A leucine on a helix of cytidine deaminase from Eubacteriales lay at the centre of the site studied here, covered by a cluster of hydrophobic nanobody side chains. Every judgement of binding that follows came from a prediction about the interface, and the structures were likewise computed rather than measured.

The target sequence was: MDEKLIEDSITLARLMRDRAYVPYSHFPVGAVLAGDNGQLYGGCNVENSSFGLTNCAERTALFRAVAEGCKSFQLLVLTTVRKEAVTPCGACRQVLTEFAKELPVLYVNDDGERVWMDLTVLFPQAFALLDSNEKKEKSD

The starting nanobody was: QLQLVESGGGLVQAGGSLRLSCTASGSAYAMGWFRQGPGKEREFVAVIFIETGITYYVDSVKGRFTISRDNAKNTLYLQMNSLKSEDTAVYYCAAKIEGDKDFDYWGKGTRVTVSS

Here is the predicted structure of the unmutated complex.
Amino acid sequence: MDEKLIEDSITLARLMRDRAYVPYSHFPVGAVLAGDNGQLYGGCNVENSSFGLTNCAERTALFRAVAEGCKSFQLLVLTTVRKEAVTPCGACRQVLTEFAKELPVLYVNDDGERVWMDLTVLFPQAFALLDSNEKKEKSD
Amino acid sequence: QLQLVESGGGLVQAGGSLRLSCTASGSAYAMGWFRQGPGKEREFVAVIFIETGITYYVDSVKGRFTISRDNAKNTLYLQMNSLKSEDTAVYYCAAKIEGDKDFDYWGKGTRVTVSS
């Protein structure tokens, strides 16, 4: 994966984080989906007083990308003010999996520390397949 | 040390156009425009990533503003068309040299006033 694409995506995700609508949690999240077309699609979380209607940053980025004609992706970047990595929630994983079976997810904190995750490991079908294939005798 | 000097601000009627310029003293990884309206926080307007050529705009200016760069002159431009009163702000040129840092270099700003 091109380091320039990663750096551009991180930069934009931080810019998007600053635009979040978070009057309830005060926890802004920025996201960028990098399309296979080389374009970047930004999103930030948009909260609602009915918490089930809150829209995550990564879904906002996805909906923007699809509306602009991009349906295949090579990278998701997430950024928050938290030091520890924040993973996409279950609903966001399900929505993202509709468009990408294998999607690298990068979390970046304010200190620039990078944490890589893989949607394949978190994808229920891929996880169940990995569990099935990886159900060998465990030893620690 | 990177120095940024903006120019091109002024008074313009609603519906009019202005072009802002920002001359940089050296190379940057990314350059952009931010603005601060009266009583508001500074907000992102547009960015260009120098090596990839990717541009990105805040939705409120998309289709009206165009960010561009003349690499030979180390000059960043913002073409602002169809200006609205809510575009009234001090516009800042900003730059970053490293991809995983925030924008660290800022100009002094150029004032844009859009009158009805």

Residues were numbered sequentially along each chain, without an antibody scheme. The central leucine, target L15, met binder F34, F44, V47 and F103. Around this patch, target K4, R14, R19, R64 and E68 formed salt bridges with binder E51, D102, E43, D59 and K62, respectively. Each variant was made from and compared with the reference, meaning the best design up to that point.

The first variant carried Y56D. Binder Y56 had rested against target L12 and M16 and hydrogen-bonded to R64 and the backbone of G42. The mutation was predicted to be severely damaging. No reliable binding arrangement emerged, plausibly because a short, charged aspartate could neither cover the hydrophobic residues nor reach the partners of the tyrosine.

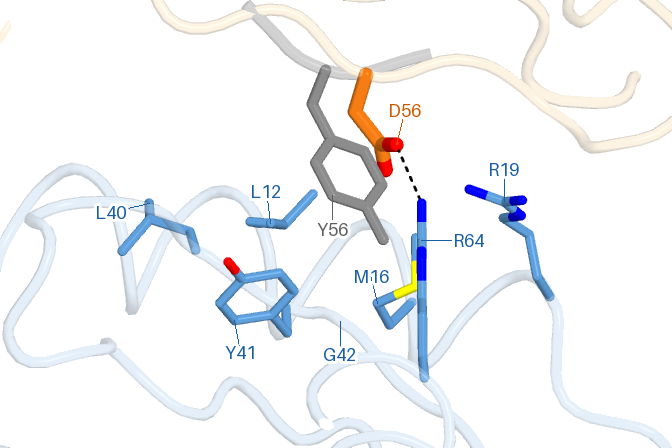
Binder mutation Y56D, with the old side chain in gray, the new one in orange, and target L12, M16, R19, L40, Y41, G42 and R64 in blue. Each close-up shows one of several predicted models, with close polar atoms joined by dashes; the text goes by what most predictions agree on, which may be fewer bonds.

Y56N put a neutral amide in place of the same tyrosine beside target L12 and M16. This variant also ranked far lower and could not be placed on the target with confidence. Since asparagine resembles aspartate in size but has no charge, loss of the ring and its reach seemed the more likely common cause.

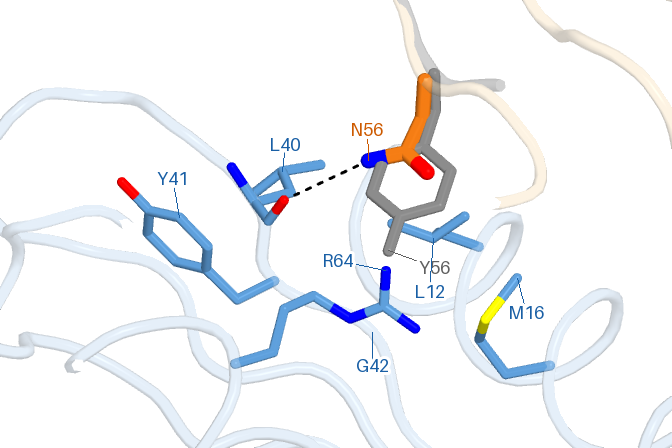
Binder Y56N among target L12, M16, L40, Y41, G42 and R64.

F103D replaced a binder phenylalanine that lay against target T11 and L15. The variant was predicted to bind worse. Its contacts remained uncertain, but a carboxylate would be costly to bury in the hydrophobic cluster around L15.

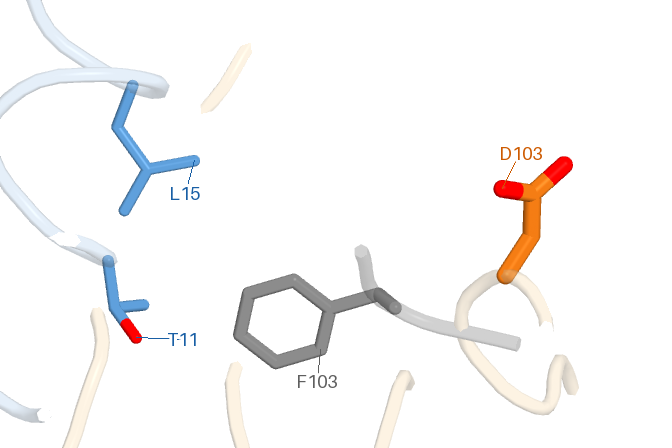
Binder F103D, overlaid on the reference pose, beside target T11 and L15.

In F49H, histidine took the place of the binder ring that covered target D8 and T11. The mutation was expected to hurt greatly, and no dependable complex was obtained. Histidine is aromatic but smaller and more polar, which suggested that a flat ring alone was insufficient here.

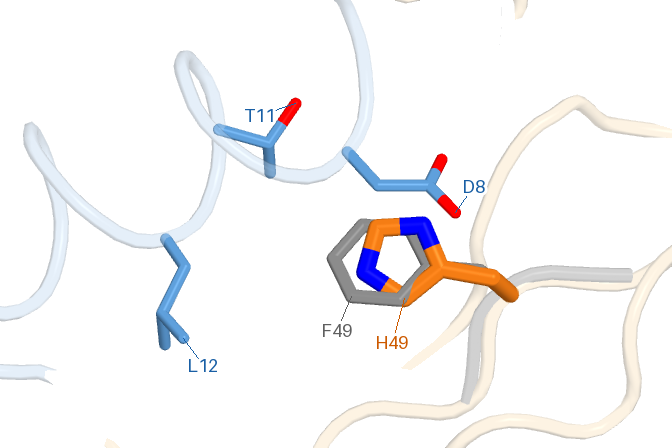
Binder F49H, superimposed on the reference pose, with target D8, T11 and L12.

F49R introduced a long, positive side chain at that same contact with target D8 and T11. It ranked far below the reference, with no convincing orientation on the target. Although arginine could in principle pair with D8, its flexible, strongly hydrated side chain was probably a poor substitute for the packing of a phenyl ring.

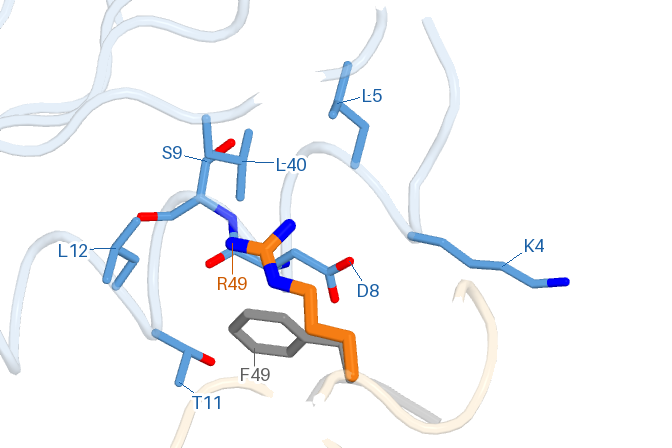
Binder F49R on the reference pose, with nearby target residues including D8, T11, L12 and L40.

K101S shortened a binder lysine that only grazed target R14. The mutation was predicted to be advantageous, and this variant became the reference. Serine made equally marginal contact with R14, so direct contacts did not explain the gain. Removing a positive charge near the arginine may have eased repulsion.

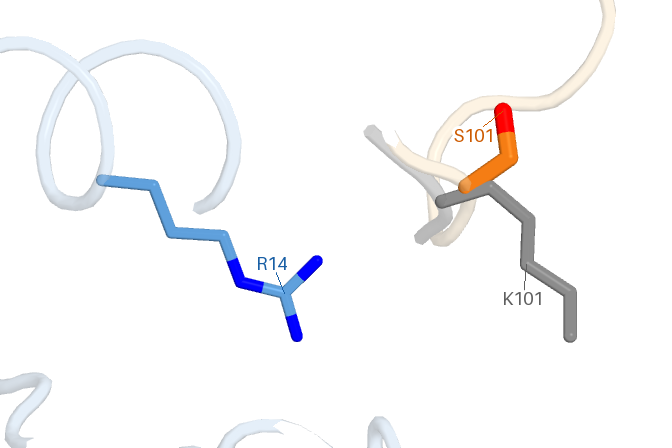
Binder K101S next to target R14.

On that background, K96T altered a binder lysine that both touched and hydrogen-bonded to target T11. The variant ranked higher and was carried forward. T96 had no persistent contact with the target, but binder D100 gained packing against target I10 and a hydrogen bond from its backbone to T11. The smaller residue may have let the loop settle more closely against the helix.

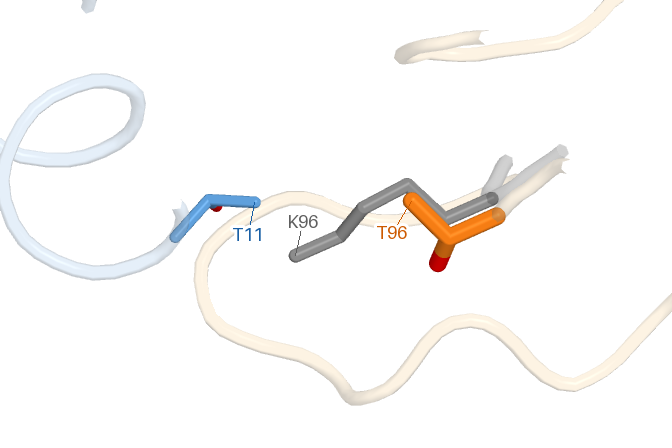
Binder K96T near target T11.

Y56E exchanged the binder tyrosine, which in this reference contacted target L12, M16 and the G42 backbone, for glutamate. The variant was predicted to bind far worse, and its position on the target was unresolved. Extra length relative to aspartate apparently did not make up for the missing aromatic surface.

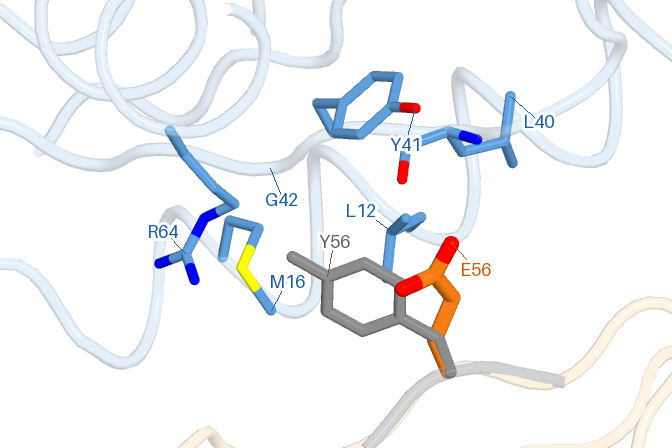
Binder Y56E, laid onto the reference pose, amid target L12, M16, L40, Y41, G42 and R64.

G99S added a small side chain to a binder glycine that by then only brushed target T11. It was expected to help, and it joined K101S and K96T in the reference. S99 packed against target E7, while binder D100 acquired a salt bridge to target R14. The added contact, perhaps together with a less flexible backbone, could have held the loop in a more favorable position.

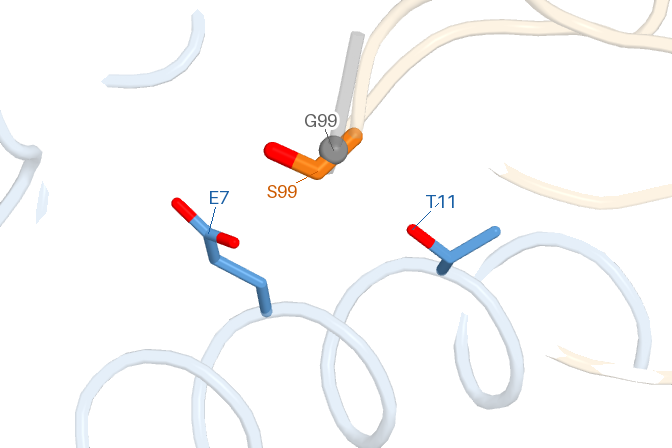
Binder G99S with target E7 and T11.

T52Q lengthened a binder residue that leaned on target K4 and hydrogen-bonded to D8. The variant ranked far lower. Glutamine nevertheless kept both interactions and added a hydrogen bond to the K4 backbone, so the contacts did not account for the result. One possible cost was that of ordering a flexible side chain where compact threonine had sufficed.

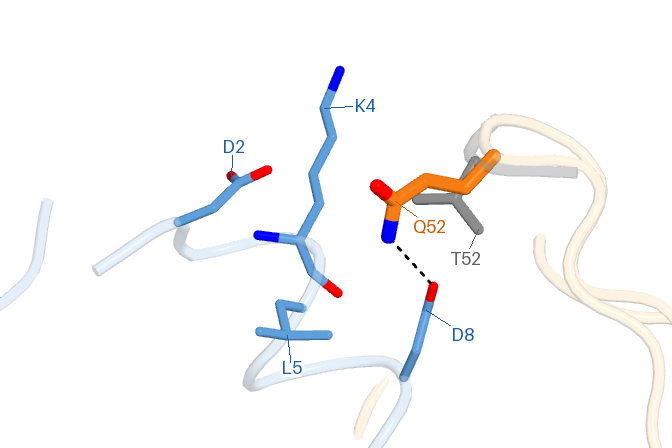
Binder T52Q alongside target D2, K4, L5 and D8.

D102M substituted methionine for the binder aspartate paired with target R14. This mutation was predicted to be highly damaging. Methionine found no lasting partner on the target, suggesting that the salt bridge had been important and that the one from neighboring binder D100 could not stand in for it.

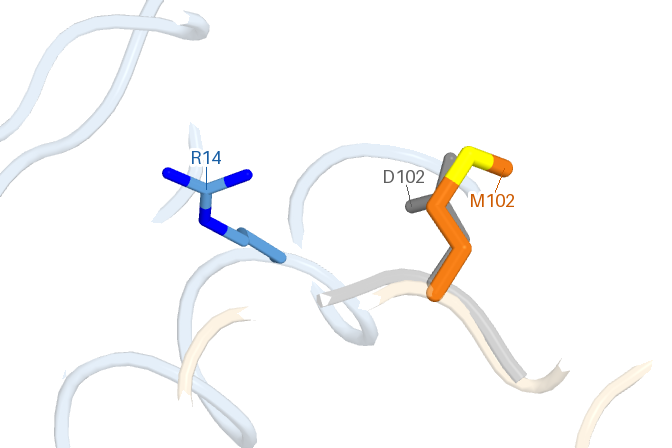
Binder D102M and target R14.

E51Y placed an aromatic ring where binder glutamate had packed against target K4 and formed a salt bridge with it. The variant was predicted to bind worse. Tyrosine preserved the packing but not the charge pair, and the separate bridge between binder D100 and target R14 also disappeared. Weaker electrostatic complementarity was the likely reason.

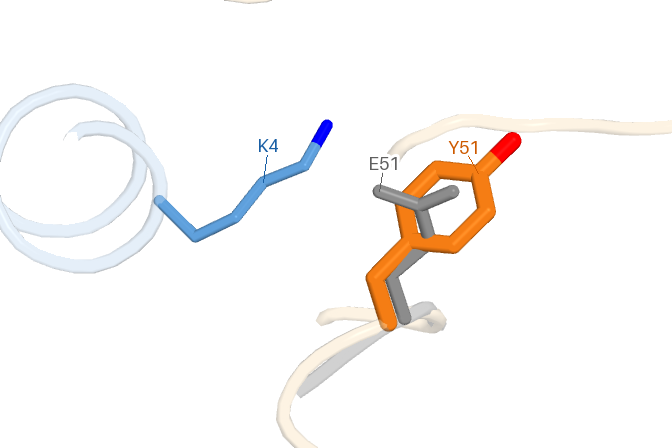
Binder E51Y beside target K4.

Y29T changed a binder tyrosine that lay across target E7 and T11 and hydrogen-bonded to the D8 side chain and the backbone of E7 and D8. It ranked below the reference. Threonine made no consistent contact, binder E43 lost its bridge to target R19, and binder D100 gave up target I10 and T11 while meeting G112. Binder F103 gained packing on target T11, but binder D102 came close to the similarly charged target D18. These scattered changes suggested that the tyrosine had helped to set the orientation of the nanobody.

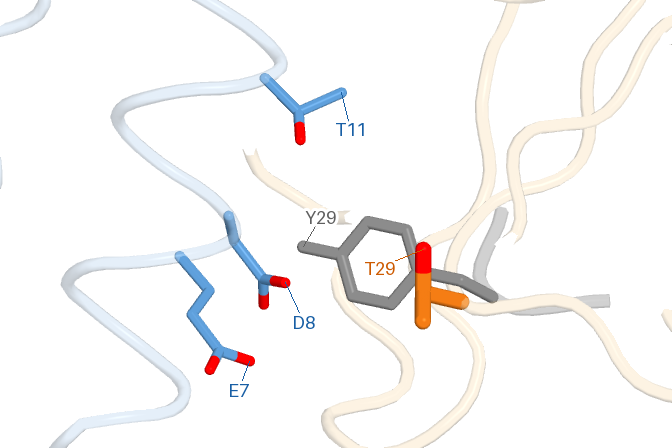
Binder Y29T with target E7, D8 and T11.

F49L put an aliphatic side chain in place of the binder phenylalanine, which now touched target L12 as well as D8 and T11. The mutation was expected to hurt substantially. No trustworthy model of the complex resulted, and hydrophobicity without the broad, flat ring appeared to be inadequate.

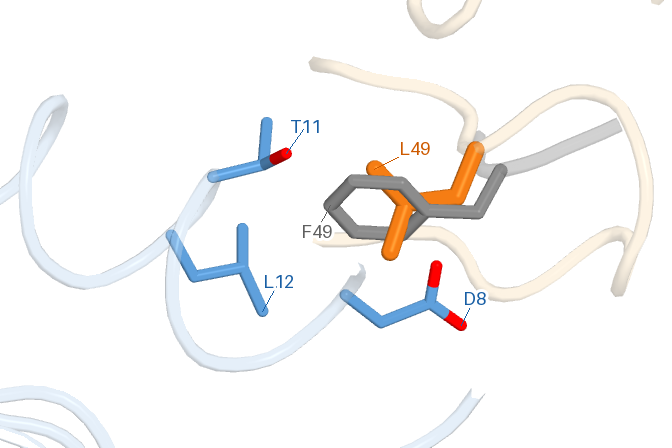
Binder F49L near target D8, T11 and L12.

F49H was then made in the current reference, again replacing the ring that lay on target D8, T11 and L12. As before, the variant was predicted to bind far worse, and its placement was uncertain. The mutations gained in the meantime did not seem to have relaxed the need for phenylalanine.

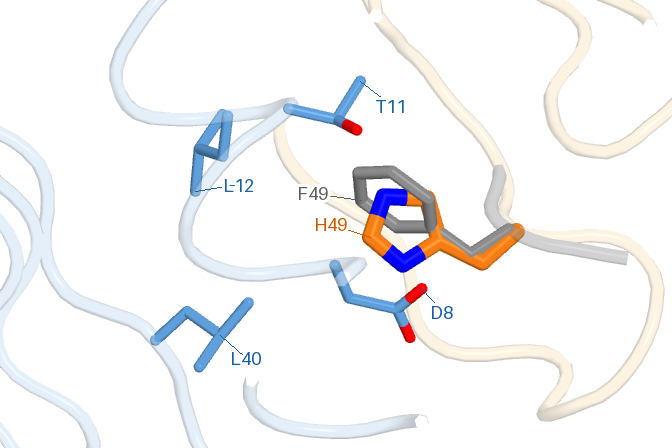
Binder F49H, overlaid on the reference pose, with target D8, T11, L12 and L40.

The best design overall combined K96T, G99S and K101S. It ranked far higher than the starting nanobody, and its interface was predicted with confidence.

Its sequence was: QLQLVESGGGLVQAGGSLRLSCTASGSAYAMGWFRQGPGKEREFVAVIFIETGITYYVDSVKGRFTISRDNAKNTLYLQMNSLKSEDTAVYYCAATIESDSDFDYWGKGTRVTVSS

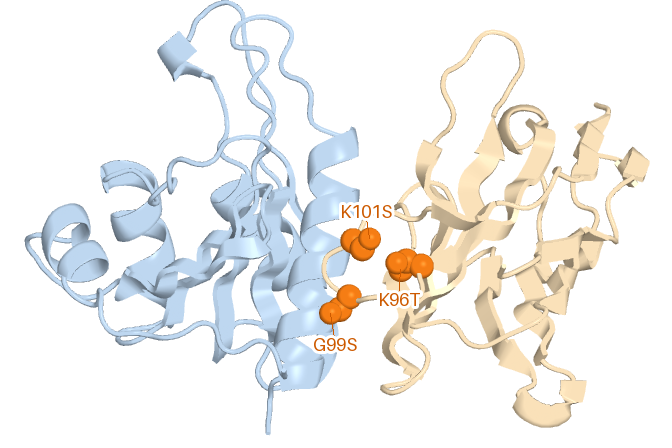
The whole final complex, with the target in pale blue, the binder in pale orange, and the side chains introduced by K96T, G99S and K101S as orange spheres.

Taken together, the predictions favored a binder that laid large aromatic side chains along the helical surface of the target. Binder Y56 covered target L12, M16, L40 and Y41 while reaching the G42 backbone, F49 lay on target D8, T11 and L12, and Y29 engaged target E7, D8 and T11. Binder F103 shared target L15 with F34, F44 and V47, although those three were never varied. Around this core, the predictions favored acidic binder residues facing basic target residues, notably E51 opposite K4 and D102, alongside D100, opposite R14. They also preferred compact polar side chains on the binder: threonine at 52 and 96, and serine at 99 and 101.

The changes to avoid, by the same predictions, were exchanging the interface aromatics for smaller, more polar or charged residues, neutralizing the acids at binder positions 51 and 102, lengthening T52 to glutamine, and restoring the lysines to the loop that faced target T11 and R14.